Biochemist: The target is a Streptomyces HTH deoR-type domain-containing protein, possibly just one domain: MTAVAALVARQRQQADRQAALLAAIQAGPHGRWKSGRAVRVLRDAGHHPVSPGTASRDLQALVVAGHLIRHGTPGCTWYEPKAVTQ

The starting antibody Fv, numbered sequentially along each chain, is: VH: EVKLQESGPSLVKPSQTLSLTCSVTGDFGEYAIWSWIRQFPGNRLEYMGFVYYGDTTKYNPSLKSRISITRDTSKNQYYLDLNSVTTEDTAVYYCANTSRHYWGQGTTVTVSS VL: DIELTQSPATLSVTPGNSVSISCRASQSLQFNELLQLLFWYQQKSHESPRLLIKYADELMSGIPSRFSGSGSGTDFTLSINSVETEDLAVYFCQQQKNAILTFGGGTKLEIK

Predicted complex (target, then binder):
Amino acid sequence: MTAVAALVARQRQQADRQAALLAAIQAGPHGRWKSGRAVRVLRDAGHHPVSPGTASRDLQALVVAGHLIRHGTPGCTWYEPKAVTQ
Amino acid sequence: EVKLQESGPSLVKPSQTLSLTCSVTGDFGEYAIWSWIRQFPGNRLEYMGFVYYGDTTKYNPSLKSRISITRDTSKNQYYLDLNSVTTEDTAVYYCANTSRHYWGQGTTVTVSS
Amino acid sequence: DIELTQSPATLSVTPGNSVSISCRASQSLQFNELLQLLFWYQQKSHESPRLLIKYADELMSGIPSRFSGSGSGTDFTLSINSVETEDLAVYFCQQQKNAILTFGGGTKLEIK
Repeated sequence: MTAVAALVARQRQQADRQAALLAAIQAGPHGRWKSGRAVRVLRDAGHHPVSPGTASRDLQALVVAGHLIRHGTPGCTWYEPKAVTQ
Repeated sequence: EVKLQESGPSLVKPSQTLSLTCSVTGDFGEYAIWSWIRQFPGNRLEYMGFVYYGDTTKYNPSLKSRISITRDTSKNQYYLDLNSVTTEDTAVYYCANTSRHYWGQGTTVTVSS
Repeated sequence: DIELTQSPATLSVTPGNSVSISCRASQSLQFNELLQLLFWYQQKSHESPRLLIKYADELMSGIPSRFSGSGSGTDFTLSINSVETEDLAVYFCQQQKNAILTFGGGTKLEIK
């Protein structure tokens, strides 16, 4: 596997996790999403192992992509789905 | 080893309730999303809905509140109830975990007098 | 609700030739710069659907390399280079952008 192919594969694995996480957030139940809940969701979607830090970065990536809204202060961060217009 | 198996009656009369069970072997965890999907004669697939953590459900609006999807996690079983069936509900019914891409074998249900 | 329009409904092909199947979505299936939330399934007679391609272009393990996927946004294509007789099946696109999933109407591939 070339270095470019390995980078693309890693980026796709990250995106795969984030897509699975968003699907679970969209399924509900509603409420505050934090890294601990995200870890359990990703584990049950077949993404093992996933650390709380990795899950936190995945939630942040969903904010950057426009799917979530981030709330709170450093050390007390939580997320909710952005309202779907369609 | 993971296995999804649908079970229930193969023949249901019009106006009755169609009730199916999905029995799951293997541990998918409590945050797994369990879906029901049906396939009509002529191959068209229709996503019916799911049950999820906390008994949260969402249903295809086309089923007009005729549908109920429930679960018994202690038995690792997931249930479909479809009320007031007509011959147009004749289909193969699948349970699935679509996030992990597992589908059951399907069970054929005919709605006929 | 996201509608998927698949075309053609039926394809008839001689083994060794190539085919393409179109899937058009009523709204964009883009998740991010890397992924489209569009999936391709193959269903052979008397079997449940089998995932061929996830995220529009990522071939699943064990699927022959003659299968490929492309497209983004609302327009997607499944391609089969050098069709083999074992490829006789119905092919479906599926979206997973919304919680209520939807499928294309299917394309029946017939082998001459």

How does it sit?

Structural biologist: Nothing here has been made or assayed; structures and binding effects alike are predictions. The heavy chain covers the target's Gly28–Pro29 loop and the helix bearing Arg40 and Asp44. The light chain lies along the helix carrying target Arg12 and Asp16. Each round is compared with the reference, the best design so far.

Biochemist: Round one is heavy-chain Tyr31Asp/light-chain Glu58Val. The CDR-H1 tyrosine rests on target Arg40, Val41 and Asp44; the CDR-L2 glutamate salt-bridges target Arg12.

Structural biologist: It is predicted to bind far more weakly, with no reliable placement. Losing the ring and putting an acid near target Asp44 may both hurt, as may losing the bridge.

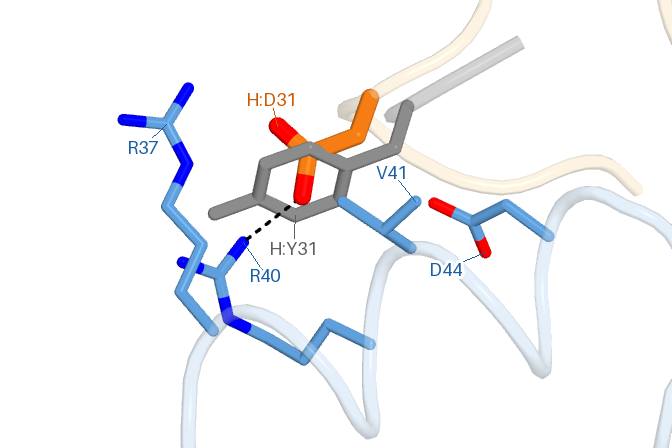
Heavy-chain Tyr31Asp by target Arg37, Arg40, Val41 and Asp44, with the old side chain gray, the new orange and target residues blue. These views use one predicted model apiece and draw its polar contacts as dashes; a bond that most other predictions lack is treated as absent in the text.

Biochemist: And heavy-chain Tyr31Gly/light-chain Asp57Ser? That aspartate also pairs with target Arg12.

Structural biologist: Far less likely to bind, by the model, and again the position is uncertain. The tyrosine is the common suspect, though both rounds also remove an acid.

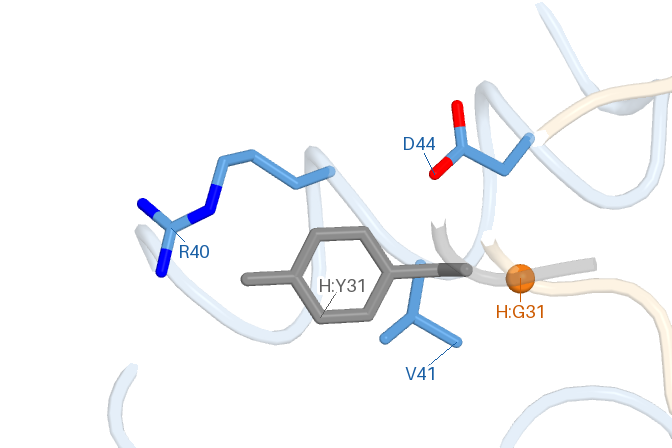
Heavy-chain Tyr31Gly by target Arg40, Val41 and Asp44.

Biochemist: Next, heavy-chain Phe28Ile/light-chain Tyr55Phe. Phe28 grazes target Asp44; Tyr55 hydrogen-bonds to target Asp16.

Structural biologist: Predicted to be neutral, so the reference stays. The isoleucine remains peripheral, while the new phenylalanine lies against target Asp16 and Ala19. Packing may make up for the missing hydroxyl.

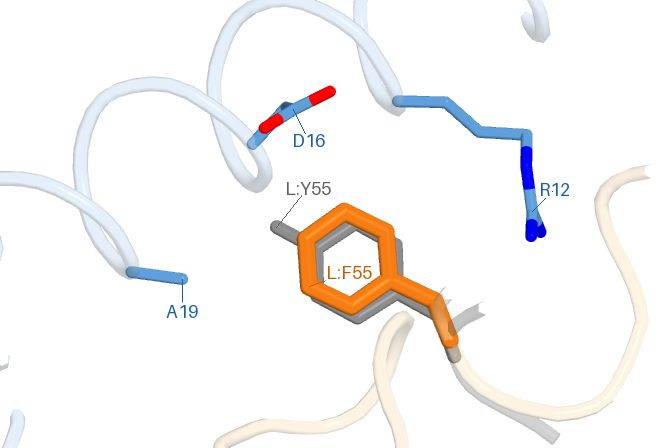
Light-chain Tyr55Phe by target Arg12, Asp16 and Ala19.

Biochemist: What about heavy-chain Glu30Phe/Tyr31Leu? Both original residues hydrogen-bond to target Asp44 through their backbones.

Structural biologist: The pair is predicted to be deleterious. Phe30 meets target Arg40 and Asp44, and Leu31 keeps the tyrosine's packing partners, but the backbone bonds vanish. Hydrophobic contact apparently cannot replace them.

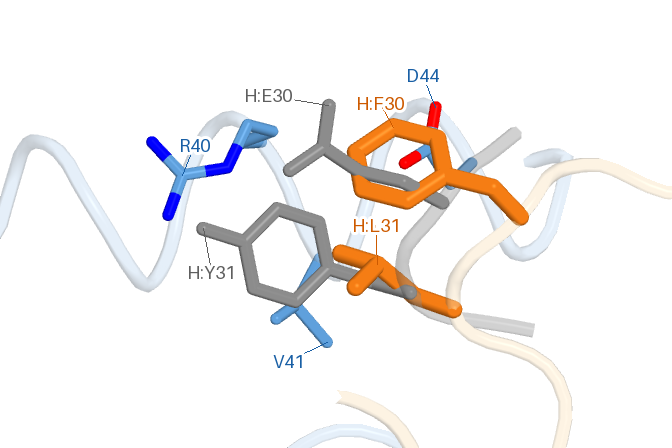
Heavy-chain Glu30Phe/Tyr31Leu by target Arg40, Val41 and Asp44.

Biochemist: Round five is heavy-chain Thr56Ile/light-chain Leu37Phe. The threonine skims target Ala27 through Pro29, the leucine target Ala19.

Structural biologist: This is predicted to bind more weakly. Ile56 settles against target Gly28 and Pro29, and Phe37 against target Ala19 and Leu22. Those added contacts don't explain the loss.

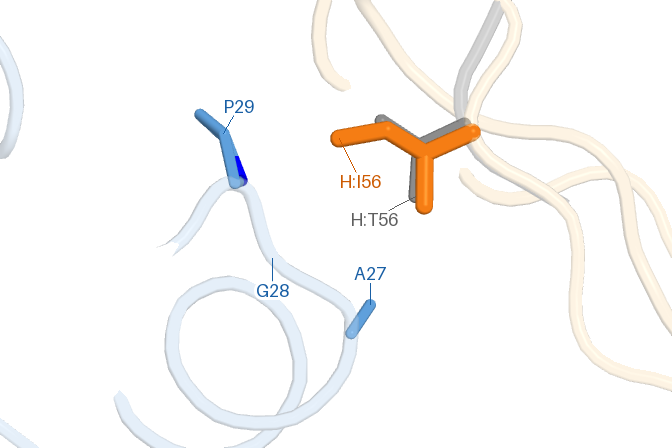
Heavy-chain Thr56Ile by target Ala27, Gly28 and Pro29.

Biochemist: Then heavy-chain Arg100Asn/light-chain Lys54His? The CDR-H3 arginine lies on target Ala45 and Gly46; the framework lysine salt-bridges target Asp16.

Structural biologist: Less likely to bind, by the model. Asn100 keeps target Ala45 and bonds to the backbone of target Asp44, but His54 scarcely reaches target Asp16. Histidine is shorter and mostly uncharged, so the lost bridge is a plausible cost.

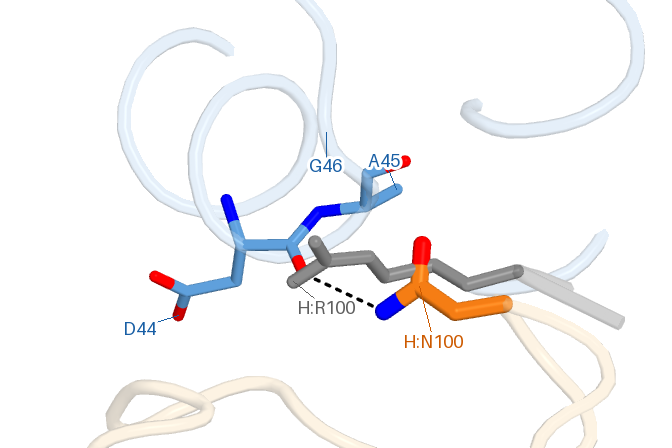
Heavy-chain Arg100Asn by target Asp44, Ala45 and Gly46.

Biochemist: Now heavy-chain Tyr52Phe/light-chain Lys97Tyr. Tyr52, in CDR-H2, covers target Ala27, Gly28 and Pro29; Lys97 brushes target Gln26.

Structural biologist: Predicted binding is about unchanged, and neither is kept. Phe52 trades target Pro29 for Ala24, while Tyr97 only skims target Gln26 and His67. This largely nonpolar patch seems to accept either ring at heavy-chain 52.

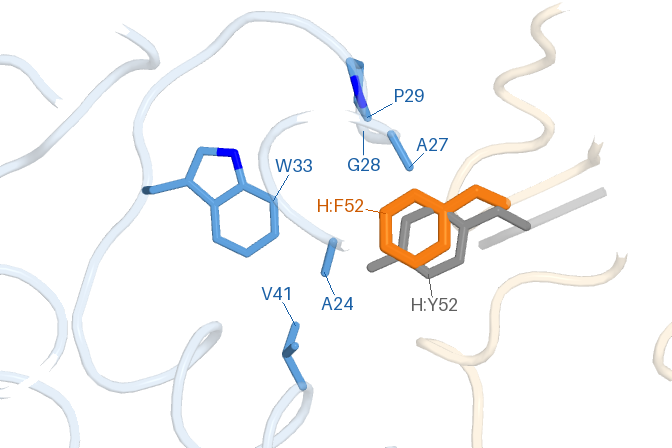
Heavy-chain Tyr52Phe by target Ala24, Ala27, Gly28, Pro29, Trp33 and Val41.

Biochemist: How about heavy-chain Asp55Gly/light-chain Glu58Gln? The aspartate has no lasting target contact; the glutamate bridges to target Arg12.

Structural biologist: They are predicted to be neutral, leaving the reference alone. Gly55 stays uninvolved and Gln58 leans on target Arg12. The glutamate's charge looks dispensable, perhaps because light-chain Asp57 remains.

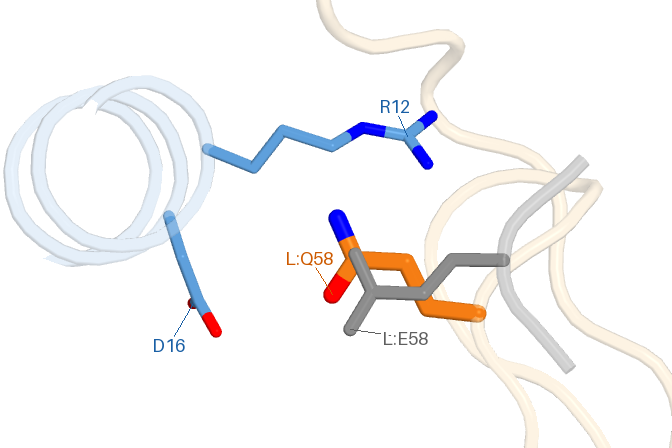
Light-chain Glu58Gln by target Arg12 and Asp16.

Biochemist: Round nine is light-chain Leu35Lys/Asp57Val. The CDR-L1 leucine sits on target Ala15, and the aspartate pairs with target Arg12.

Structural biologist: The design is predicted to bind more weakly. Lys35 gains a salt bridge to target Asp16, but light-chain Tyr55 loses its hydrogen bond there, and Val57 makes no stable contact. The new ion pair probably doesn't repay those losses.

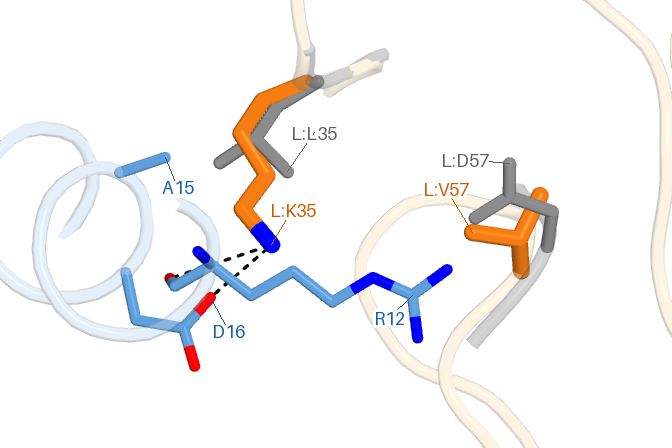
Light-chain Leu35Lys/Asp57Val by target Arg12, Ala15 and Asp16.

Biochemist: And heavy-chain Tyr52Phe/light-chain Ala99Ile? The tyrosine covers target Ala27 through Pro29; the CDR-L3 alanine touches nothing consistently.

Structural biologist: This is predicted to bind more tightly and becomes the reference. Phe52 again rests on target Ala24, Ala27 and Gly28, and Ile99 just reaches target Ala23 and Gln26. Round seven points toward the isoleucine, though it is never tried alone and such light contact explains little.

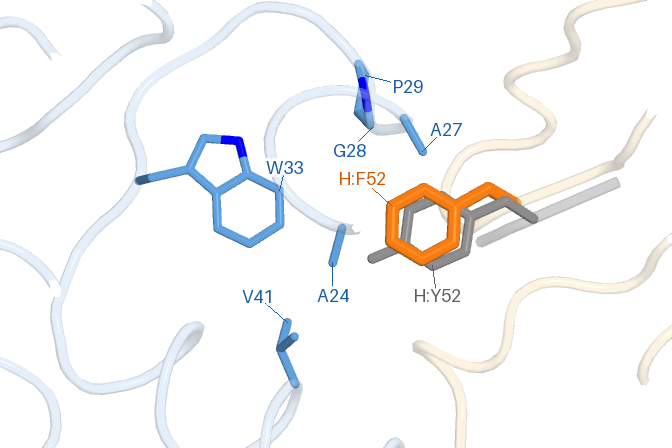
Heavy-chain Tyr52Phe by target Ala24, Ala27, Gly28, Pro29, Trp33 and Val41.

Biochemist: Next, light-chain Leu34Phe/Glu58Gln. Leu34 lies against target Gln11 and Arg12, with a backbone hydrogen bond to that arginine, which Glu58 salt-bridges.

Structural biologist: The pair is predicted to be beneficial, and both carry forward. Phe34 keeps the packing without the hydrogen bond; Gln58 grazes target Arg12. Heavy-chain Tyr53 also gains target Arg37, and light-chain Phe31 target Ala15. A flat ring may suit the long glutamine and arginine side chains.

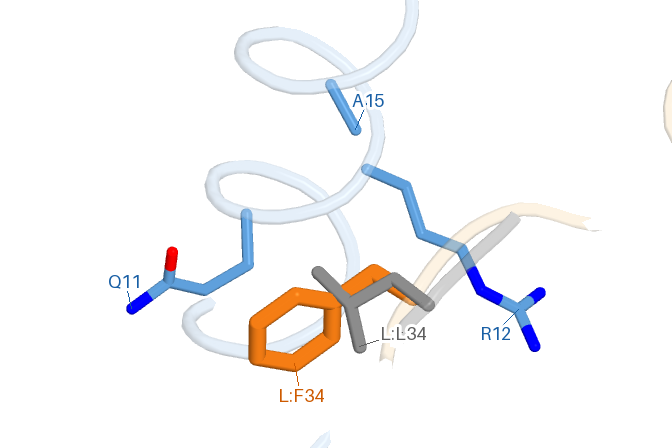
Light-chain Leu34Phe by target Gln11, Arg12 and Ala15.

Biochemist: What of heavy-chain Thr56Asn/light-chain Phe34Leu? The threonine now bonds to target Ala27's backbone and touches target Gly28 and Pro29; the phenylalanine covers target Gln11 and Arg12.

Structural biologist: They are predicted to be deleterious. Both replacements keep those contacts, but light-chain Phe31 loses target Ala15. That fits a preference for the ring at light-chain 34, although the asparagine could share the blame.

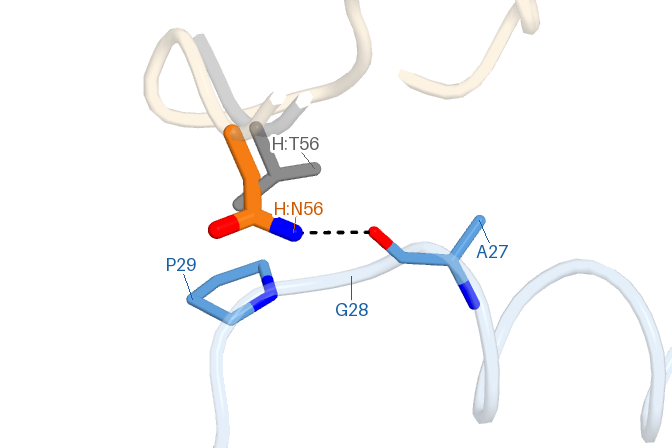
Heavy-chain Thr56Asn by target Ala27, Gly28 and Pro29.

Biochemist: Round thirteen is heavy-chain Arg100Ser/light-chain Ile99Ala. The arginine rests on target Ala45 and Gly46; the isoleucine brushes target Gln26.

Structural biologist: It is far less likely to bind, by the model. Neither small replacement holds a contact. Heavy-chain Tyr53 also loses target Arg37, and heavy-chain Thr56 its hydrogen bond, suggesting that these larger side chains help seat neighboring loops.

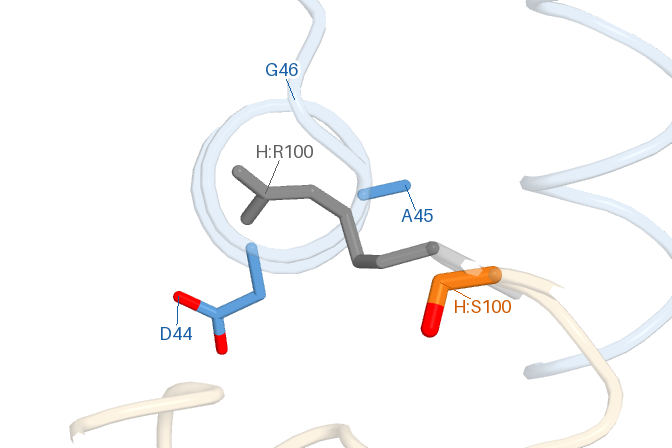
Heavy-chain Arg100Ser by target Asp44, Ala45 and Gly46.

Biochemist: Then heavy-chain Glu30Gln/light-chain Gln58Phe? The glutamate's backbone bonds to target Asp44, while the glutamine skims target Arg12.

Structural biologist: This one is predicted to bind more weakly. Gln30 preserves the bond, and Phe58 finds no lasting partner. An exposed hydrophobic group may be unfavorable, but the contacts say little.

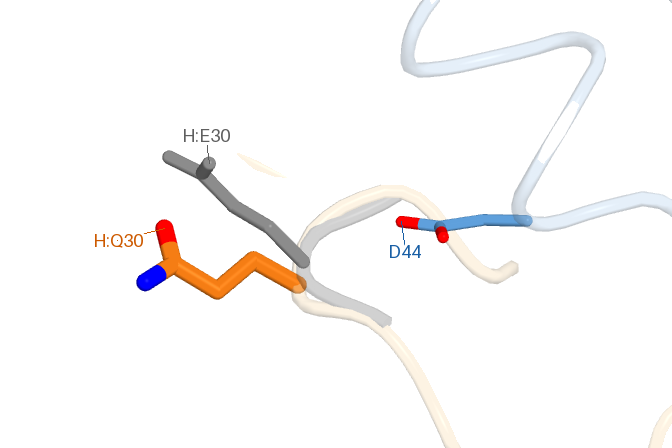
Heavy-chain Glu30Gln by target Asp44.

Biochemist: And heavy-chain Tyr53Gln/light-chain Leu35Lys? The tyrosine touches target Pro29 and Arg37, the leucine target Ala15.

Structural biologist: It is predicted to bind far more weakly, without a dependable arrangement. Lys35 also appears in round nine's setback, so a charge may fit poorly over target Ala15, but losing the ring could matter as much.

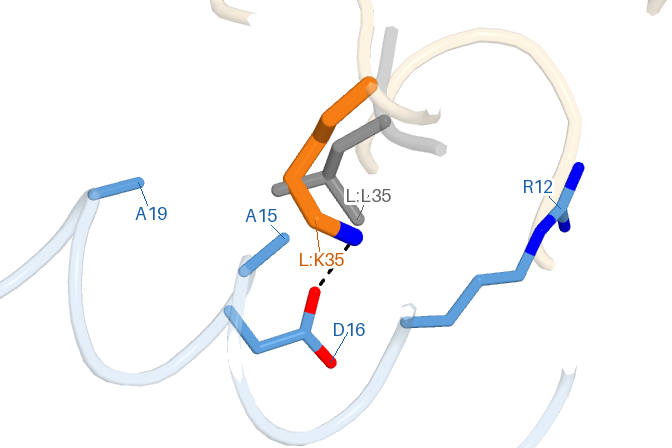
Light-chain Leu35Lys by target Arg12, Ala15, Asp16 and Ala19.

Biochemist: How about heavy-chain Phe28Tyr/light-chain Asp57Glu? The phenylalanine grazes target Asp44, and the aspartate salt-bridges target Arg12.

Structural biologist: They are predicted to be deleterious. Glu57 keeps the bridge, but Tyr28 loses touch, and heavy-chain Tyr53 and Arg100 let go of target Arg37 and Gly46 respectively. Either edit might nudge the whole Fv.

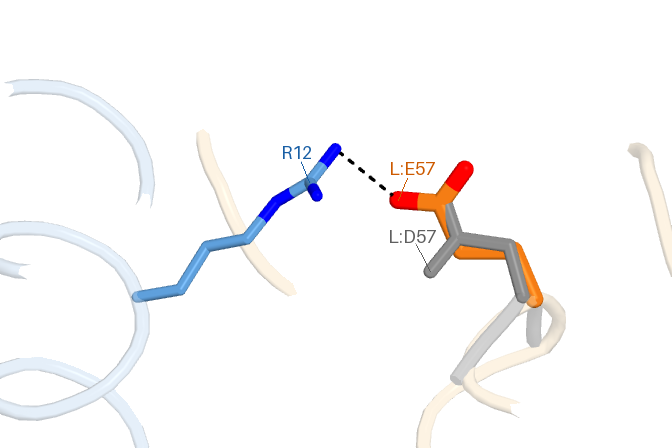
Light-chain Asp57Glu by target Arg12.

Biochemist: Which design comes out best?

Structural biologist: Round eleven's, carrying heavy-chain Tyr52Phe and light-chain Leu34Phe/Glu58Gln/Ala99Ile. It is predicted to bind far more tightly than the start, with a confidently modelled interface: VH: EVKLQESGPSLVKPSQTLSLTCSVTGDFGEYAIWSWIRQFPGNRLEYMGFVFYGDTTKYNPSLKSRISITRDTSKNQYYLDLNSVTTEDTAVYYCANTSRHYWGQGTTVTVSS VL: DIELTQSPATLSVTPGNSVSISCRASQSLQFNEFLQLLFWYQQKSHESPRLLIKYADQLMSGIPSRFSGSGSGTDFTLSINSVETEDLAVYFCQQQKNIILTFGGGTKLEIK

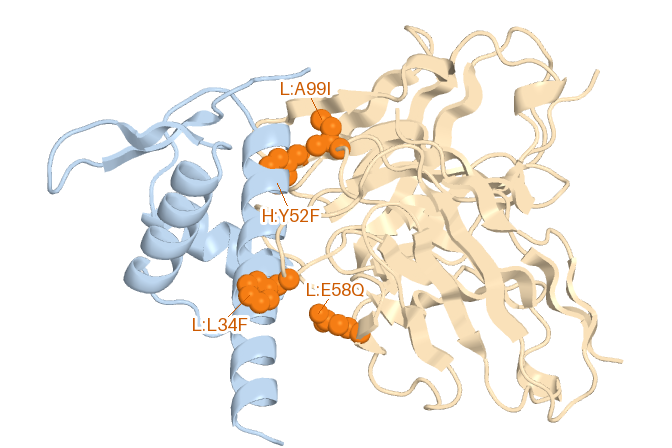
The final complex, with the target pale blue, the binder pale orange and side chains differing from the start as orange spheres.

Biochemist: So what does this target want?

Structural biologist: Since the edits come in pairs, individual preferences are inferences. On the heavy chain, the predictions favor Tyr31 against the target's Arg37–Asp44 helix, backbone bonds from Glu30 and Tyr31 to target Asp44, rings at 52 and 53 around the Gly28–Pro29 loop, Thr56 beside them, and a long arginine at 100.

On the light chain, they favor Phe34 over target Gln11 and Arg12, nonpolar Phe31 and Leu35 around target Ala15, and isoleucine over alanine at 99. Asp57 should pair with target Arg12, and Lys54 with target Asp16, beside a ring at 55; position 58 can be an uncharged glutamine.

They disfavor shrinking heavy-chain Tyr31, Tyr53 or Arg100, putting lysine at light-chain 35, and placing hydrophobic side chains at light-chain 57 or 58.